Engineer: The target is the glycine cleavage system H protein from an Actinomycetota bacterium: MIKYTETYEYIIVDGNVGTVGISGEASDKLGEIYLVELPEIGKSFAKGQEAAVIESVKSAADVYCPVGGNVIEINSALETKPELVSNSPLEDGWLFKIEIADTSELAELMDREEFKKHLNEES

The starting nanobody, numbered sequentially along its chain, is: QVQLQESGGGLVQPGGSLRLSCAASGSVFRISKMGWYRQAPGKQRELVAAINRSGYIEYADSVKGRFTISRDNAKNTVYLQMNSLKPEDTAVYYCTAKLVLEADLYWGQGTQVTVSS

Here is the predicted structure of the unmutated complex.
């Protein structure tokens, strides 16, 4: 199951574990990504709290945690290959994994079709 | 491009209350977080309170329990209710907004809050 946020993050859910990254649409808007600041393993975040930072040639952007959870894994490959966030956002370019604290928060997130509508509402 | 319009500042006695408002216009669908910073004379700007699009709220330790941030999504407006005001709350208060995929904050013009007998 995959869900999306209004701030262009995704979460891929398997049981109570969520894999967090930015959508392909977000990586396209950012351009060339050269640095990713990942959260510490073991740190807890609330829904919507800033958990990571992505730096691109155009800008630097906060990554908001899609639902509350505790970080259980980070994608250490991004330390040397941050371009994976652009080149493979949904596969090799994931950012971190959380153990989800309250799975009911997932119901507040968008599915793929709702997310596409959200993108079209931007001017 | 976001424009921020602040109101509600003024002079108040210690223990009093004020309510600040900030209305956003422009690219409001791209706003990921709104908030308030303040700057006292001779000091650096500091975060007072912020509320993000999901409803997550942050407060500075110095204002917890006295200040309340809230948001009216229909009006794209955030409010800062300031109760139990102290002389050390005297500062220029700035509304801020952060847009999705942008690092820098947008700033309002600032509104003066003075707490003095």
């Amino acid at each position: 199951m995959i869900k999306y946020t209004e701030t262009y993050e995704y979460i891929i859910v398997d049981g109570n574990v969520g894999t967090v990254g930015i959508s392909g649409e977000a990586s396209d808007k950012l351009g060339e990504i050269y640095l990713v600041e990942l959260p510490e393993i073991g740190k807890s975040f609330a829904k919507g709290q800033e958990a990571a930072v992505i730096e691109s040639v155009k800008s630097a952007a906060d990554v908001y945690c899609p639902v509350g959870g505790n970080v259980i894994e980070i994608n250490s490959a991004l330390e040397t290959k941050p371009e994976l966030v652009s080149n493979s956002p949904l596969e090799d370019g994931w950012l971190f994994k959380i153990e989800i604290a309250d799975t009911s928060e997932l119901a507040e997130l968008m599915d793929r079709e709702e997310f596409k509508k959200h993108l079209n509402e931007e001017s | 491009q976001v424009q921020l319009q602040e109101s509600g500042g003024g002079l108040v006695q210690p223990g009093g209350s004020l309510r600040l408002s900030c209305a956003a216009s422009g690219s409001v669908f791209r706003i990921s977080k709104m908030g308030w910073y303040r700057q006292a004379p001779g000091k650096q700007r500091e975060l007072v309170a912020a509320i993000n699009r999901s409803g997550y709220i942050e407060y500075a330790d110095s204002v917890k329990g006295r200040f309340t941030i809230s948001r009216d999504n229909a009006k794209n407006t955030v409010y800062l209710q300031m109760n139990s005001l102290k002389p050390e709350d005297t500062a220029v208060y700035y509304c801020t907004a952060k847009l999705v995929l942008e690092a820098d904050l947008y700033w309002g013009q600032g509104t003066q809050v003075t707490v003095s007998s």

Analyst: All structures and mutation effects here are computed by a structure prediction model rather than measured.

Engineer: What does F29S do? The binder's Phe29, in CDR1, only grazes the target's Glu121.

Analyst: Predicted binding is about the same, so the parent stays. Ser29 rests against the target's Glu122, and the aromatic ring seems to add little here.

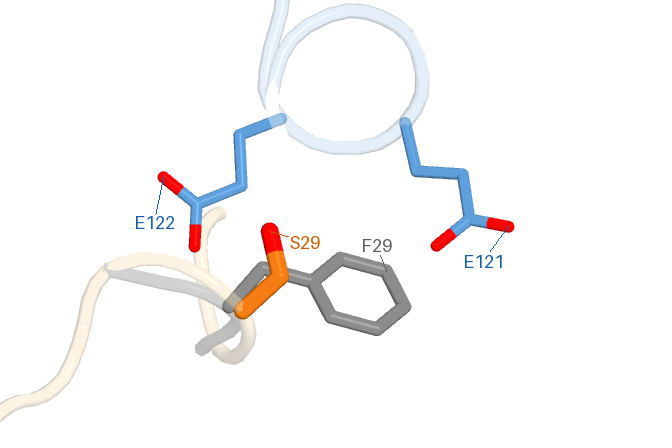
F29S near the target's Glu121 and Glu122, with the old side chain gray, the new one orange and target residues blue. Throughout, dashed lines are the polar contacts of just the one model drawn; a bond that most other predictions lack is treated as absent in the text.

Engineer: And S32A? Ser32, also in CDR1, packs against the target's Tyr64 and hydrogen bonds to it.

Analyst: Predicted binding is stronger, and this design becomes the parent. Ala32 keeps the packing without the hydrogen bond. A methyl group may suit the tyrosine ring better than a hydroxyl, which is costly to strip of water.

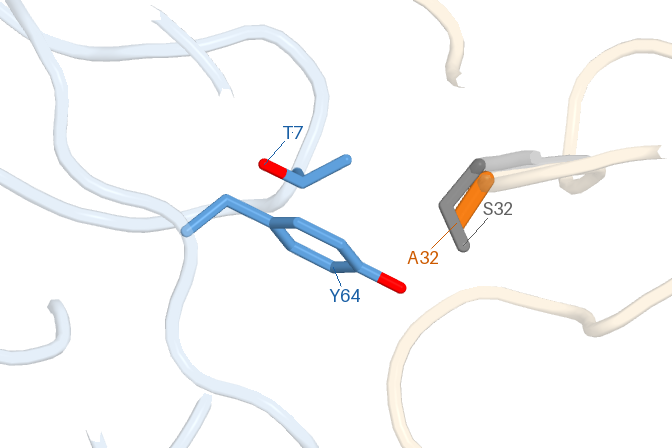
S32A with the target's Thr7 and Tyr64.

Engineer: What about F29S on this parent, where Phe29 lies against the target's Glu122?

Analyst: This time predicted binding is stronger, so Ser29 is carried forward with Ala32. It only brushes the target's His118, Glu121 and Glu122. Those contacts don't explain the gain, but a mutation's effect can evidently depend on the surrounding sequence.

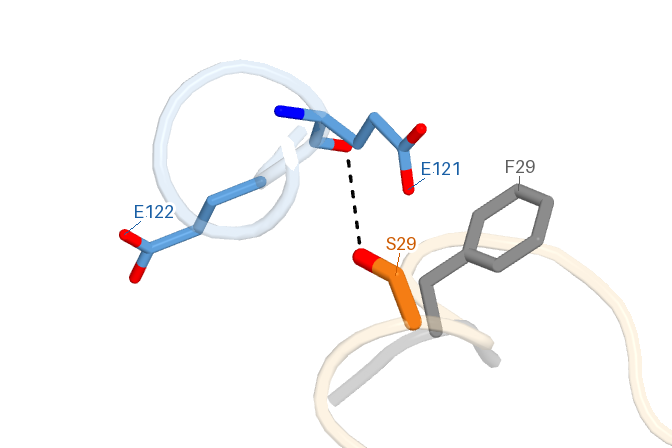
F29S beside the target's Glu121 and Glu122.

Engineer: In CDR2, Tyr56 packs against the target's Ala46 and Gln49 and hydrogen bonds to Gln49. How does Y56G fare?

Analyst: Predicted binding is much weaker, and the design is dropped. The model cannot place the binder with confidence. Glycine leaves no side chain to cover this target loop, which probably removes an anchor.

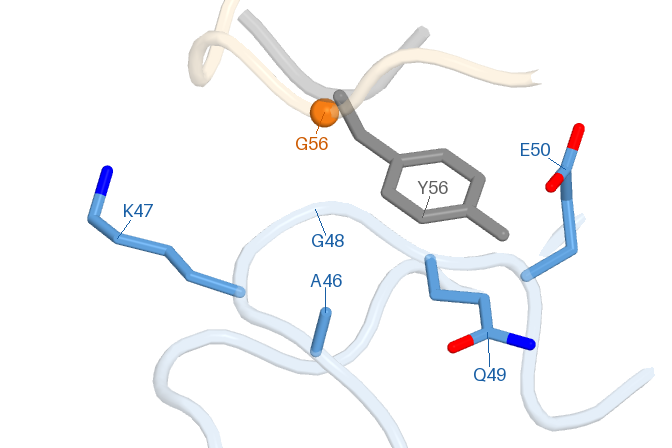
Y56G and the target loop from Ala46 to Glu50.

Engineer: Next is L101V, in CDR3. Leu101 sits against the target's Tyr8, Ala26, Lys29 and Leu30, and its backbone hydrogen bonds to Ser59.

Analyst: The parent stays, because predicted binding is far weaker. Val101 keeps all those partners, but the backbone hydrogen bond with the target's Ala60 shifts from the binder's Ala103 to Glu102. The shorter, branched valine may fill this largely hydrophobic pocket less well and pull the loop out of position.

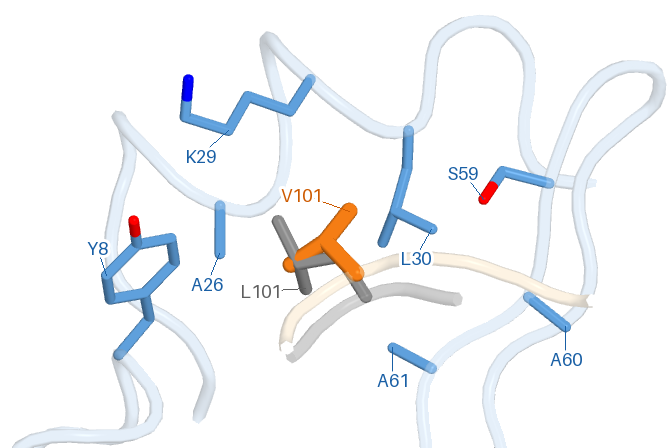
L101V among the target's Tyr8, Ala26, Lys29, Leu30, Ser59, Ala60 and Ala61.

Engineer: Does S29A matter, given Ser29's faint contact with the target's His118, Glu121 and Glu122?

Analyst: Predicted binding is essentially unchanged, so serine remains. Ala29 settles against the target's Glu122, which suggests the hydroxyl is dispensable at this edge of the interface.

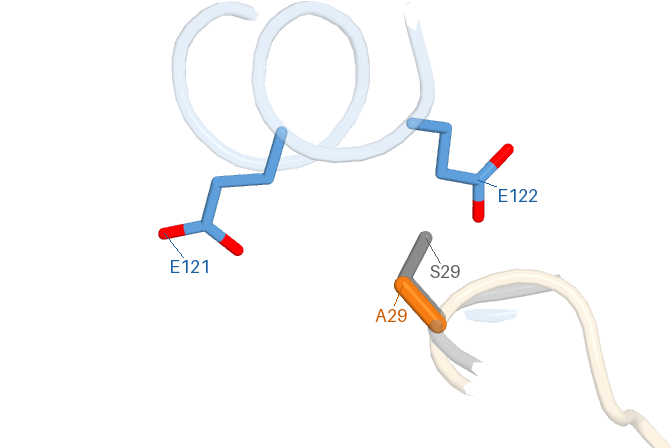
S29A next to the target's Glu121 and Glu122.

Engineer: How about L101P, replacing the leucine that occupies the target's Tyr8 pocket and bonds through its backbone to Ser59?

Analyst: It gives much weaker predicted binding and is set aside. No reliable binding arrangement emerges. Proline has less reach, lacks a backbone NH to donate and restricts the loop's shape, any of which could be responsible.

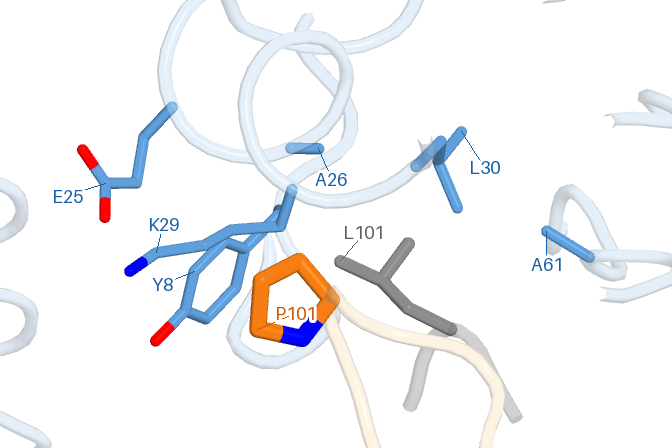
L101P with the target's Tyr8, Glu25, Ala26, Lys29, Leu30 and Ala61.

Engineer: The binder's Arg30, in CDR1, lies against the target's Glu122 and forms a salt bridge with it. What happens with R30S?

Analyst: Predicted binding is weaker, so arginine stays. Ser30 hardly reaches Glu122. A long, positive side chain is probably what this acidic end of the target's helix calls for.

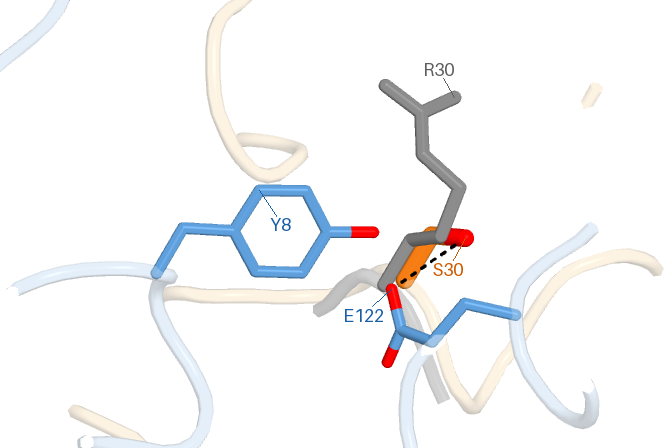
R30S with the target's Tyr8 and Glu122.

Engineer: What about Y56F, which takes the hydroxyl off the tyrosine that covers the target's Ala46 and Gln49 and hydrogen bonds to Gln49?

Analyst: The result is weaker predicted binding, and the parent is kept. Phe56 lies over the target's Ala46, Gly48 and Gln49 without the hydrogen bond, while the binder's Ser29 now rests on Glu122. The loss is smaller than with glycine, suggesting that the ring does much of the work and the hydroxyl adds to it.

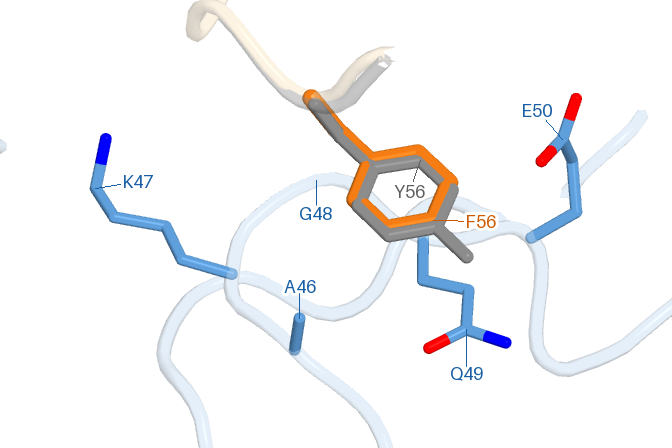
Y56F against the target's Ala46 through Glu50.

Engineer: Ser54, in CDR2, touches the target's Lys47 and hydrogen bonds to its backbone. What does S54T do?

Analyst: Predicted binding becomes far weaker, so it is not kept. Thr54 makes the same contacts, which leaves the drop unexplained. The branched side chain may be awkward for the backbone shape this loop needs.

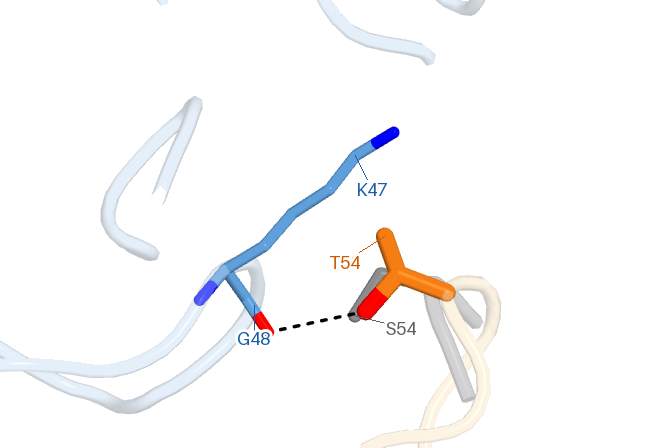
S54T beside the target's Lys47 and Gly48.

Engineer: And Y56R, in place of the tyrosine that packs against the target's Ala46 and bonds to Gln49?

Analyst: Predicted binding is much weaker, and Tyr56 stays. The model finds no convincing placement for the binder. Arginine is large and can hydrogen bond, but a flexible, charged chain apparently cannot stand in for an aromatic ring here.

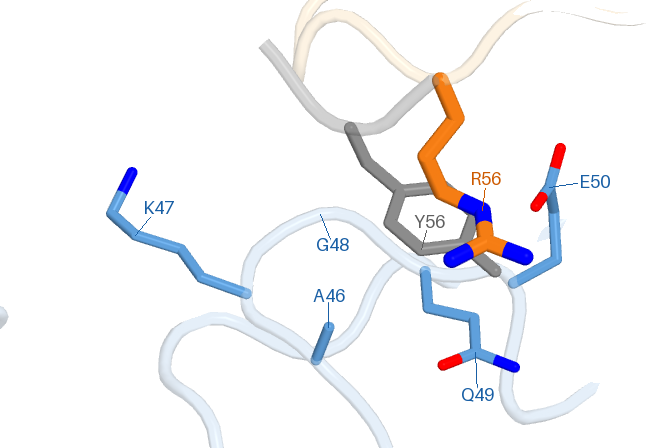
Y56R along the target loop from Ala46 to Glu50.

Engineer: Asn52, in CDR2, hydrogen bonds to the backbone of the target's Gly48. How does N52Y do?

Analyst: This design is dropped, with far weaker predicted binding. Tyr52 presses against the target's Glu50 and Tyr64 and loses the Gly48 bond. The binder's Arg30 stops packing against Glu122, and its Glu58 moves away from the like-charged Glu50. The bulky ring probably shifts the binder, costing more than any eased repulsion returns.

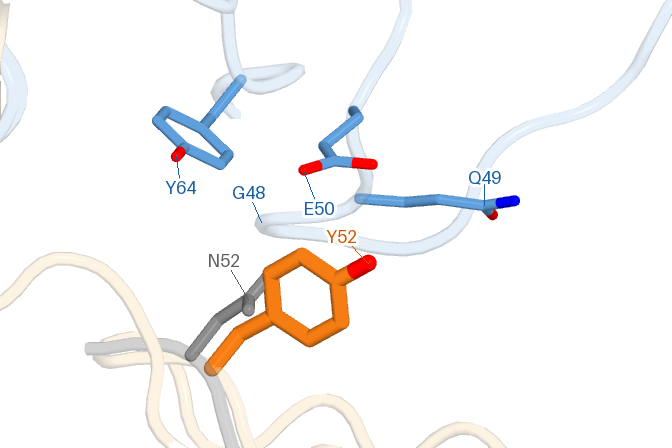
N52Y with the target's Gly48, Gln49, Glu50 and Tyr64.

Engineer: What about E102L? Glu102, in CDR3, only skims the target's Ser59 and Ala60.

Analyst: Predicted binding is much weaker, so glutamate remains. Leu102 makes similarly faint contact with those two and Ala61. The target's Glu122 even gains packing from the binder's Ser29 and a salt bridge from Arg53, so the contacts don't account for the loss. This position may be exposed to water and better served by a polar residue.

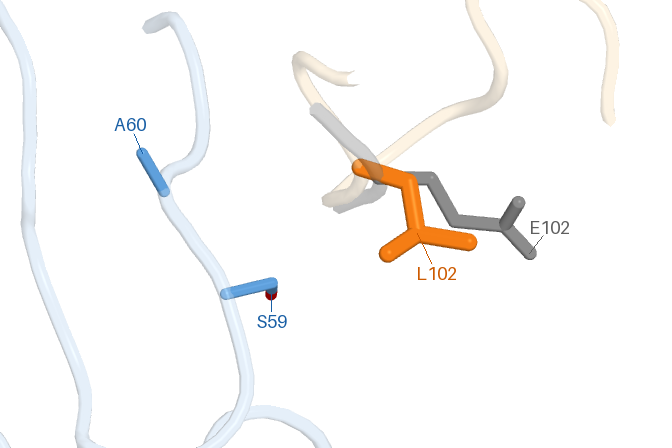
E102L near the target's Ser59 and Ala60.

Engineer: How does R30G fare, replacing the binder arginine that pairs with the target's Glu122?

Analyst: Predicted binding is weaker, and the parent stands. Gly30 scarcely meets Glu122. As with serine, the likely cost is the lost salt bridge and packing.

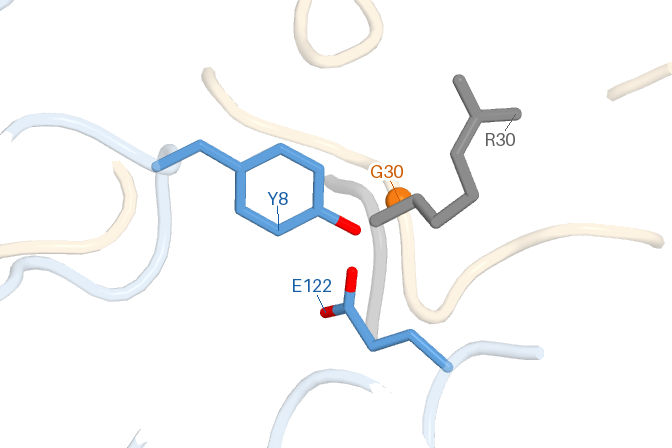
R30G with the target's Tyr8 and Glu122.

Engineer: And S54G, at the serine that touches the target's Lys47 and bonds to its backbone?

Analyst: Predicted binding is stronger, making this the new parent. Gly54 hydrogen bonds to Lys47 through its own backbone, and the binder's Arg53 gains packing against the target's Thr7. Glycine does better than serine and threonine far worse, which suggests a tight turn with little room for a side chain.

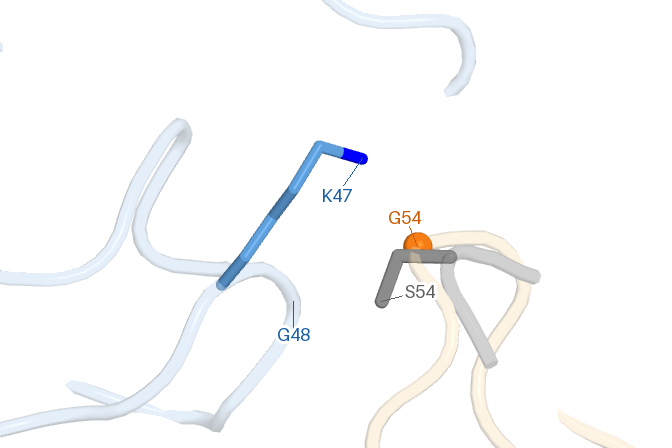
S54G beside the target's Lys47 and Gly48.

Engineer: In this parent, Asn52 hydrogen bonds to the target's Gly48 backbone and to Glu50, and packs against Tyr64. What does N52T do?

Analyst: It brings stronger predicted binding and is carried forward. Thr52 keeps the Gly48 bond and the Tyr64 packing but gives up the Glu50 bond. The binder's Arg30 regains its salt bridge with Glu122, while Tyr56 loses its hydrogen bond to Gln49. Unlike tyrosine, compact threonine probably fits the space, offering a hydroxyl to the target's backbone and a methyl for packing.

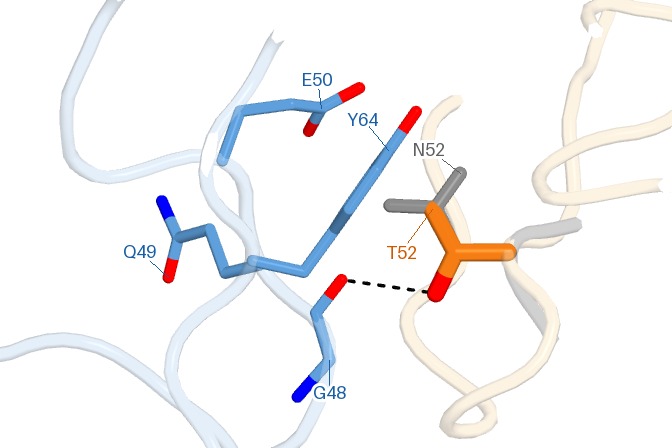
N52T among the target's Gly48, Gln49, Glu50 and Tyr64.

Engineer: What does L101P do on this parent? Leu101 still contacts the target's Tyr8, Ala26, Lys29 and Leu30, with its backbone bond to Ser59.

Analyst: Predicted binding is weaker, though the drop is smaller than before, and leucine stays. Pro101 touches the same four residues but loses the Ser59 bond. The binder's Glu102 now leans on the target's Lys29, while Ala103 loses its backbone bond with Ala60 and Arg30 loses its hold on Glu122. As with valine, touching the pocket seems insufficient when the loop's backbone pairing is disturbed.

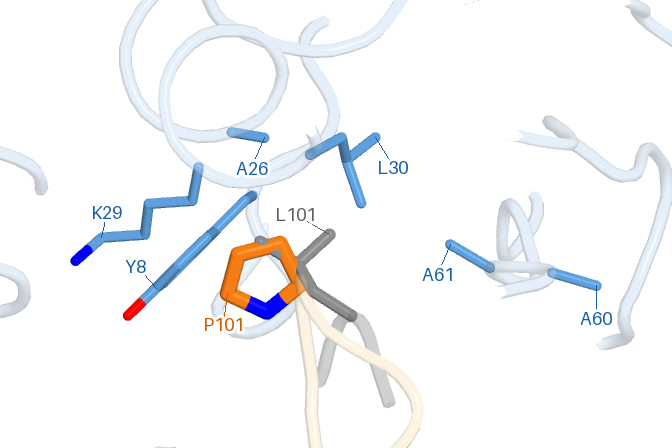
L101P with the target's Tyr8, Ala26, Lys29, Leu30, Ala60 and Ala61.

Engineer: Which design comes out best overall?

Analyst: The one with F29S/S32A/N52T/S54G. Its predicted binding is much stronger than the starting nanobody's, and its interface is modelled with confidence. The sequence is: QVQLQESGGGLVQPGGSLRLSCAASGSVSRIAKMGWYRQAPGKQRELVAAITRGGYIEYADSVKGRFTISRDNAKNTVYLQMNSLKPEDTAVYYCTAKLVLEADLYWGQGTQVTVSS

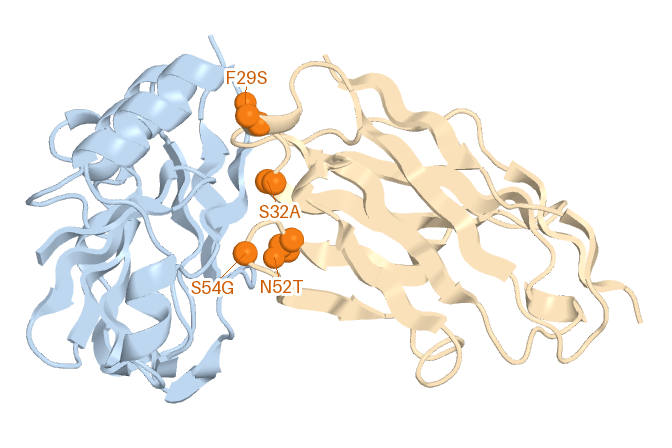
The final complex, with the target pale blue, the binder pale orange and the side chains that differ from the start as orange spheres.

Engineer: So what does this target want from a binder?

Analyst: The predictions favor two anchors: Leu101 in the pocket formed by the target's Tyr8, Ala26, Lys29 and Leu30, and Tyr56 over its Ala46, Gly48 and Gln49. CDR3 also holds the target's Ser59 and Ala60 through backbone hydrogen bonds.

Around these, the predictions favor small binder residues: Ala32 against the target's Tyr64, Thr52 bonding to Gly48, Gly54 near Lys47, and serine or alanine at the more tolerant position 29.

They also favor Arg30 opposite the target's Glu122. The binder's Lys33, Arg53 and Lys98 form salt bridges with the target's Glu50, Glu6 and Asp62 respectively, and Val100 packs against Thr7 and Tyr8, though none of these four was mutated.

The changes to avoid, judging by predicted binding, are valine or proline at 101, replacing Tyr56 (especially with something non-aromatic), shortening Arg30, a bulky ring at 52, threonine at 54 and leucine at 102.